# Mutating a nanobody against a four-helix bundle protein

The starting design is a 119-residue nanobody that lies against the helices of its target, a four-helix bundle protein from Deltaproteobacteria bacterium RBG_16_71_12.

Target sequence: MHHDDTRIYTKSLDLLSLCGDVIERMPPAYAFLSDQLRRASSSVTLNFSEGCGRTSKADRARFFMMARGSAKEVAAILDVGHRFRIVRDDERERGRDLCDHLAAMLYRFH

Starting nanobody: QVQLVESGGGLVQAGGSLRLSCAASGSFSPISVFGWYRQAPGKQRELVATIFSTGSTNYADSVKGRFTISRDNAKNTVYLQMNSLKPEDTAVYYCRHIRIIRFGLFLYWGQGTQVTVSS

Numbering is sequential along each chain and follows no antibody scheme. All structures are computer models, and every binding outcome is predicted from them, not measured.

The nanobody's CDR1 touches target L13 and T45, while CDR2 covers Y9, T10, L13 and D14. CDR3 stretches across target L16, G20, D21, E24 and the helix running from R38 to L46. Framework residues Y37 and W109 hydrogen-bond to target D21 and E24, respectively. Each trial mutates the parent sequence, meaning the best design so far.

## Trial 1: F to G at position 103

Binder F103, in CDR3, rests against target S43 and L46, and its backbone hydrogen-bonds to S42. By the model's reckoning, the glycine variant is a stronger binder than the parent sequence, and it becomes the new parent.

G103 only grazes target R39, S42 and L46, while binder Q44 gains a hydrogen bond to target R88. Glycine's flexibility may let the loop settle more comfortably.

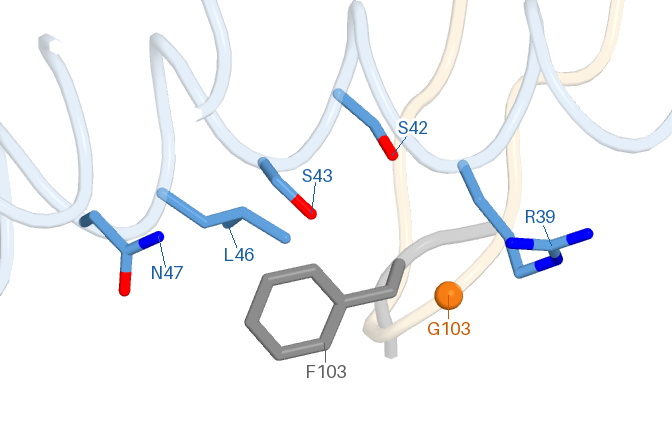
F to G at binder position 103 near target R39, S42, S43 and L46, with the old side chain gray, the new one orange and target residues blue. In every panel, a dashed line is a polar contact in that particular model; the text follows the consensus of the predictions, so the two can differ.

## Trial 2: G to R at position 104

The neighboring binder G104 makes only light contact with target R38 and S42. In this binder, arginine is predicted to boost binding, and the mutation is carried forward.

R104 forms a salt bridge with target D35 and lies against R39. Binder L105 adds backbone hydrogen bonds to target R38 and S42, though I100 loses contact with T45. The gains seem to outweigh repulsion from target R38 and R39.

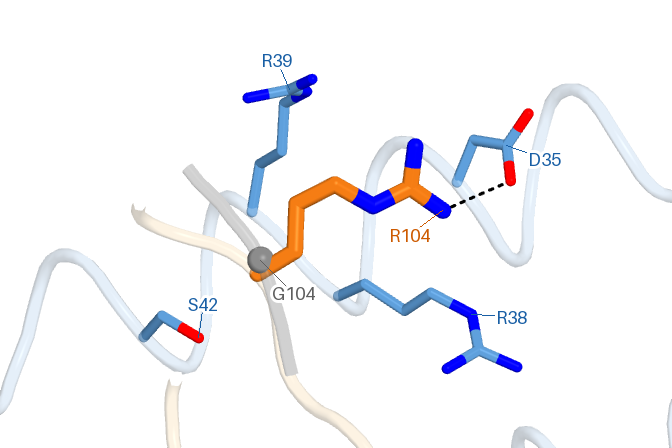
G to R at binder position 104, with target D35, R38, R39 and S42.

## Trial 3: G to L at position 103

Binder G103 skims target R38, R39, S42 and L46. Leucine appears strongly detrimental to predicted binding, so glycine stays.

L103 reaches target L46, but binder R104 loses its salt bridge to D35 and R96 loses its hydrogen bonds to S17. As with phenylalanine, bulk here may cost more in loop positioning than it earns in hydrophobic contact.

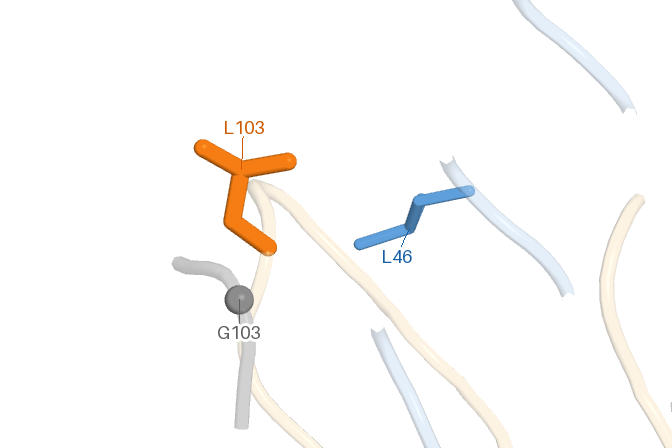
G to L at binder position 103, with target L46.

## Trial 4: T to I at position 54

Binder T54, in CDR2, sits against target Y9 and hydrogen-bonds to T10. With isoleucine in place, modeled binding is much weaker than for the parent sequence.

I54 still touches Y9 but has no hydroxyl to offer T10. Bonds from binder Y37 to target D21 and from binder R96 to target S17 also disappear, suggesting that threonine helps align the wider interface.

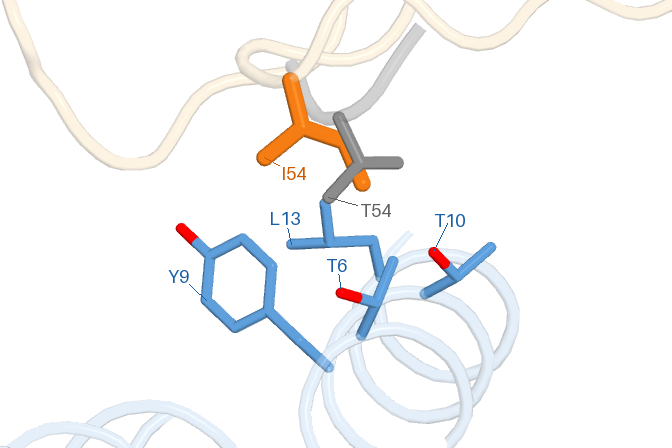
T to I at binder position 54, with target T6, Y9, T10 and L13.

## Trial 5: R to K at position 96

Binder R96, at the base of CDR3, forms salt bridges with target D21 and E24 and hydrogen-bonds to the side chain and backbone of S17. The model rates the lysine variant a weaker binder than the parent sequence.

K96 keeps the salt bridges but not the bonds to S17. Arginine's broad guanidinium group can probably serve the acids and the serine at once, which lysine's amine cannot.

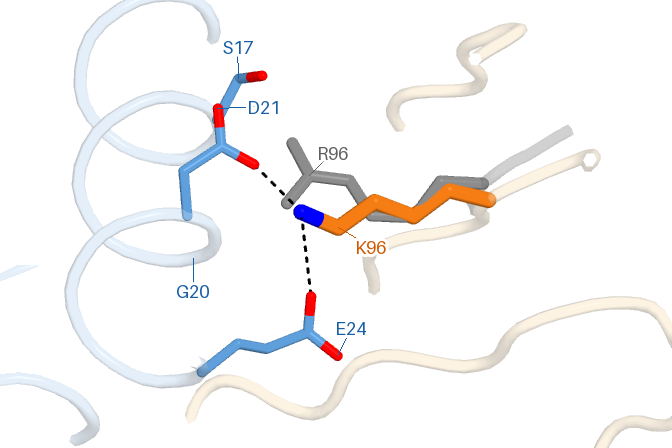
R to K at binder position 96, with target S17, G20, D21 and E24.

## Trial 6: V to M at position 33

Binder V33, in CDR1, lightly touches target L13 and S17. Methionine sharply reduces predicted binding, and valine is retained.

The model cannot place this variant reliably, so there are no new contacts to interpret. A long, flexible side chain may fit poorly where compact valine sits.

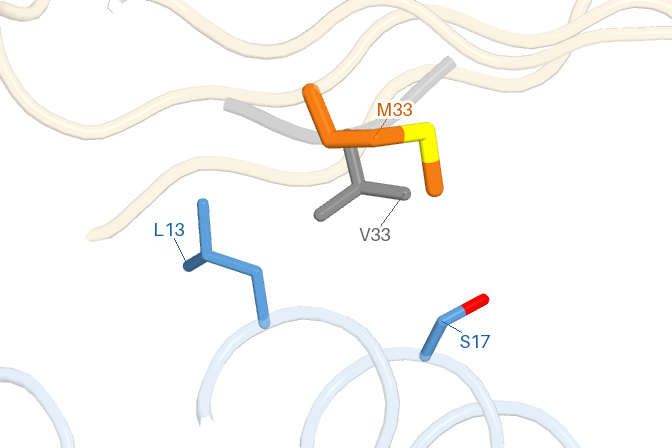
V to M at binder position 33, with target L13 and S17.

## Trial 7: I to S at position 100

Binder I100, in CDR3, nestles among target L16, S42 and L46. Serine appears highly detrimental to computed binding.

S100 hydrogen-bonds to target S42 but gives up both leucines. Binder L105 loses its bond to S42, and R96 its bond to the backbone of target S17. A small polar group seems a poor substitute for nonpolar bulk between these helices.

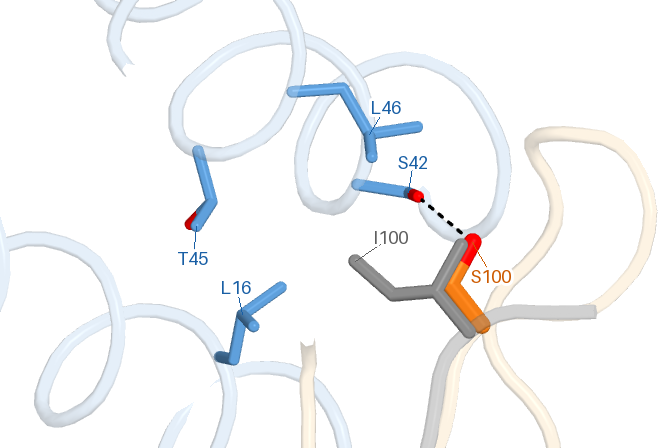
I to S at binder position 100, with target L16, S42, T45 and L46.

## Trial 8: L to W at position 105

Binder L105, in CDR3, contacts target L16, C19 and R38, and its backbone hydrogen-bonds to R38 and S42. With tryptophan in place, binding is expected to be far weaker than for the parent sequence.

W105 touches target L16, I23, R38 and S42 and bonds to the backbone of R38, but leucine's backbone bonding pattern is gone. Binder R96, I100 and R104 also lose interactions, so the large ring probably displaces the loop.

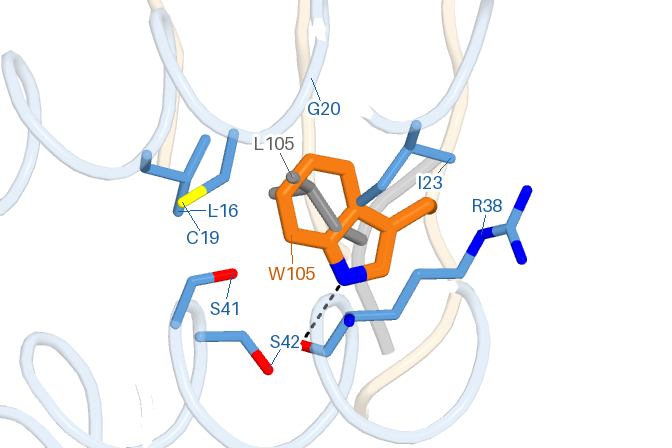
L to W at binder position 105, with target L16, C19, I23, R38 and S42.

## Trial 9: F to G at position 52

Binder F52, in CDR2, covers target T10, L13 and D14. By the model's reckoning, the glycine variant binds more weakly than the parent sequence.

G52 just brushes L13. Binder S53 gains a hydrogen bond to target Y9, but T54 loses its bond to T10. The ring likely supplies coverage of the helix that this rearrangement cannot replace.

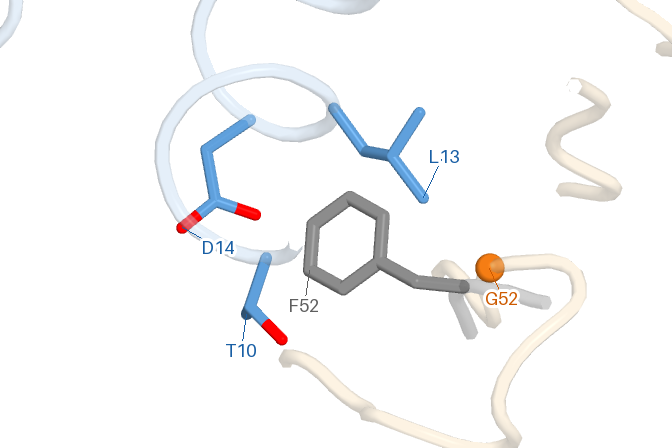
F to G at binder position 52, with target T10, L13 and D14.

## Trial 10: V to S at position 33

Binder V33, with its slight contact to target L13 and S17, now gives way to a smaller, polar residue. Serine is predicted to reduce binding greatly.

Again no dependable binding arrangement emerges. Valine's sparse contacts do not explain why both replacements fare so badly; its branched shape may support the nanobody's own structure.

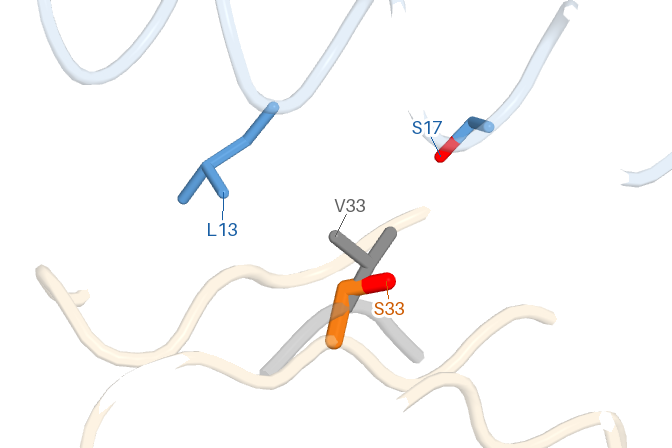
V to S at binder position 33, with target L13 and S17.

## Trial 11: G to D at position 103

Binder G103 lies at the fringe of target R38, R39, S42 and L46. Aspartate appears detrimental to modeled binding, though less so than leucine.

D103 forms a salt bridge with target R39, and binder I100 regains T45, so these contacts do not account for the loss. Glycine outperforms every side chain tried here, which points to a need for backbone freedom.

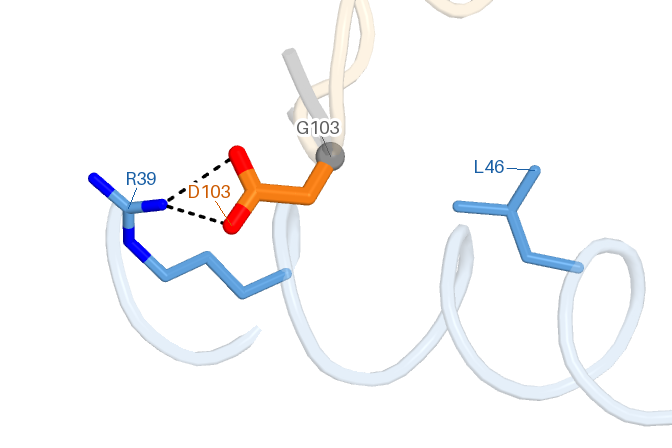
G to D at binder position 103, with target R39 and L46.

## Trial 12: L to I at position 105

Binder L105 fits against target L16, C19 and R38 while its backbone bonds to R38 and S42. With isoleucine in place, predicted binding is much weaker than for the parent sequence.

The variant's position on the target is left uncertain. Isoleucine matches leucine in size but branches closer to the backbone. Together with tryptophan, it suggests that this site demands a particular shape as well as hydrophobicity.

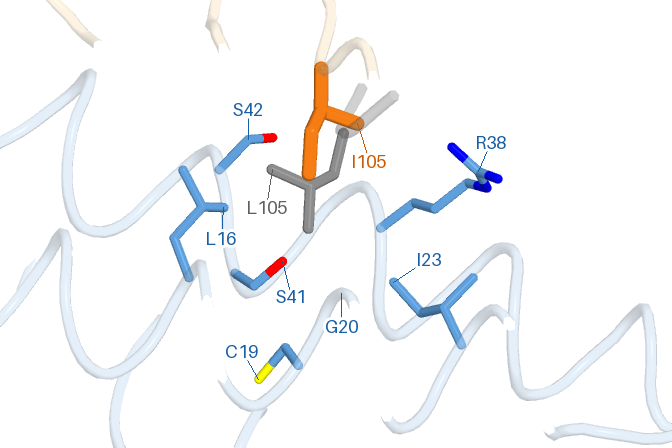
L to I at binder position 105, with target L16, C19, I23, R38 and S42.

## Trial 13: R to S at position 96

Binder R96 links target S17, D21 and E24. The model judges the serine variant a far weaker binder than the parent sequence.

No convincing complex is found. Serine lacks both reach and charge, and it fares worse than lysine. Positive charge therefore seems central here, with arginine's hydrogen bonds adding further benefit.

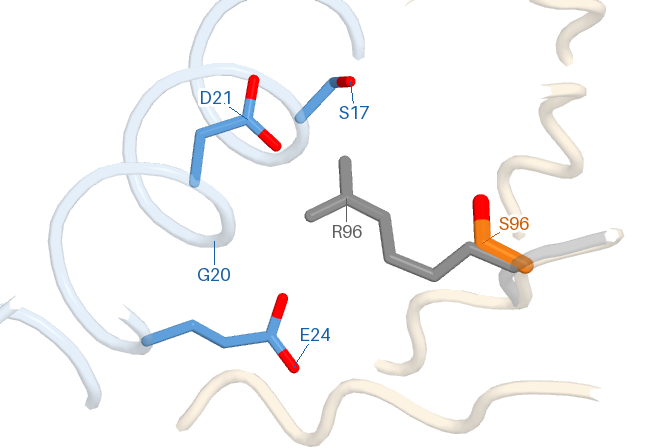
R to S at binder position 96, overlaid on the parent's pose, with target S17, G20, D21 and E24.

## Trial 14: T to S at position 50

Binder T50, in CDR2, has only glancing contact with target S17. In this binder, serine markedly reduces computed binding.

S50 makes no consistent target contact. The bonds from binder T54 to target T10, R96 to the S17 backbone and R104 to D35 are lost. Threonine's methyl group may brace the binding surface, since its direct contact hardly explains such a drop.

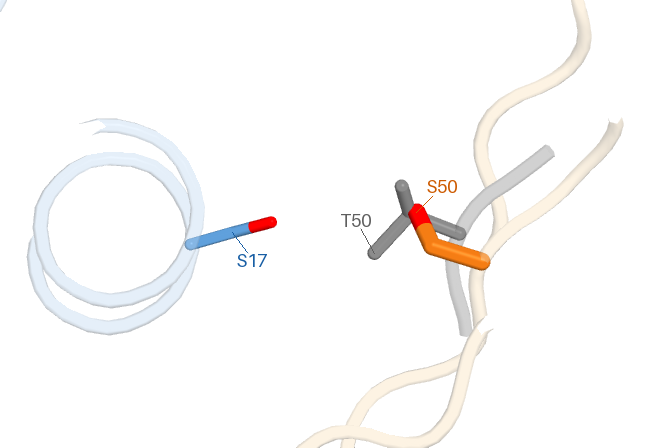
T to S at binder position 50, with target S17.

## Trial 15: I to H at position 31

Binder I31, in CDR1, leans against target T45. Histidine appears beneficial to predicted binding, and this variant becomes the parent sequence.

H31 keeps T45 and both contacts and hydrogen-bonds to target Y9. Binder I100 also recovers its contact with T45. A polar ring seems well suited to linking the tyrosine on one helix with the threonine on another.

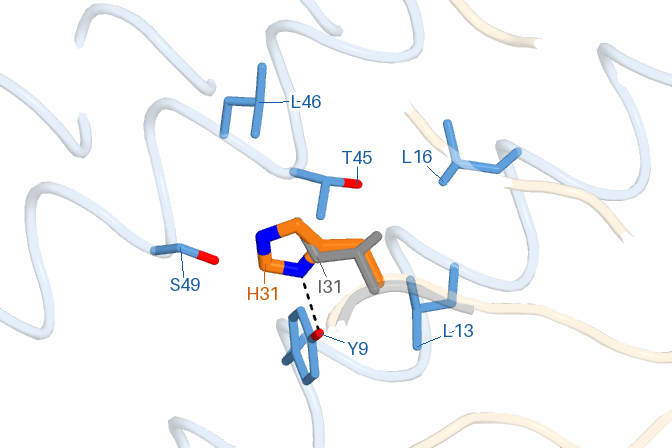
I to H at binder position 31, with target Y9, L13, T45 and S49.

## Trial 16: L to S at position 107

Binder L107, in CDR3, lies over target G20 and E24. With serine in place, modeled binding is far weaker than for the parent sequence, so leucine remains.

The model finds no trustworthy placement. Target G20 has no side chain and leaves an opening on the helix, which leucine can probably fill and serine cannot.

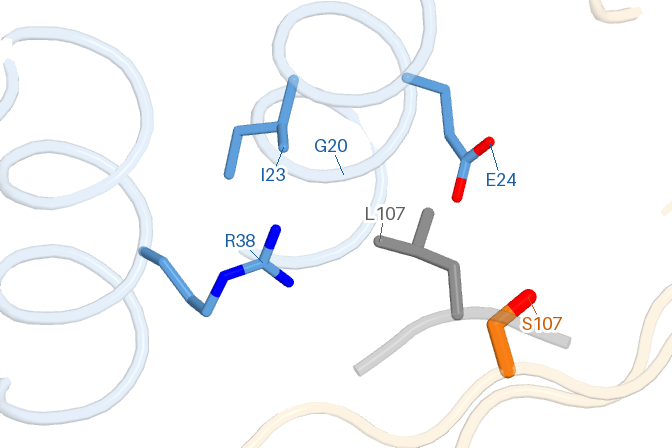
L to S at binder position 107, with target G20, I23, E24 and R38.

## The resulting design

The best design carries three mutations: F to G at position 103, G to R at position 104 and I to H at position 31. It is predicted to bind far more strongly than the starting design, and its interface is modeled with confidence.

Final nanobody: QVQLVESGGGLVQAGGSLRLSCAASGSFSPHSVFGWYRQAPGKQRELVATIFSTGSTNYADSVKGRFTISRDNAKNTVYLQMNSLKPEDTAVYYCRHIRIIRGRLFLYWGQGTQVTVSS

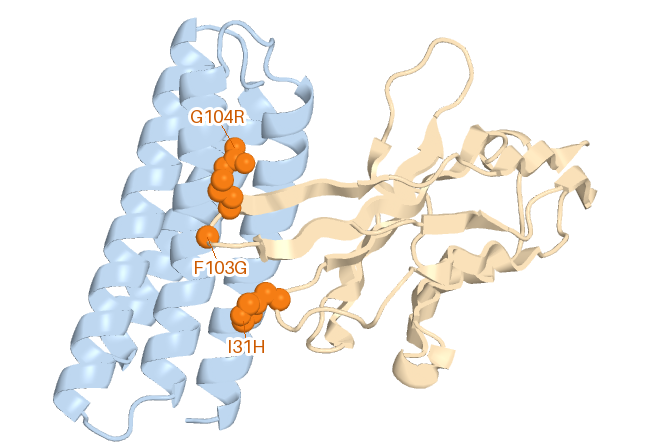
The whole final complex, with the target pale blue, the binder pale orange and side chains that differ from the start as orange spheres.

## What this target wants from a binder

The predictions favor a well-fitted hydrophobic center. Binder I100 and L105 meet target L16 and its neighbors, L107 covers G20, and aromatic F52 lies over L13.

Around that center, they favor precise polar partners: arginine at binder position 96 for target S17 and D21, arginine at 104 for D35, histidine at 31 for Y9, and threonine at 54 for T10. Binder Y37 and W109 also bond to target D21 and E24, though neither is tested by mutation.

Lightly contacting positions matter too: the models prefer glycine at binder position 103, valine at 33 and threonine at 50. They argue against adding a side chain at 103, reshaping L105, removing the ring at 52 or the hydroxyl at 54, replacing R96, and shrinking I100 or L107 to serine. A new salt bridge or hydrogen bond is not enough by itself, and is best judged alongside what happens to the rest of the interface.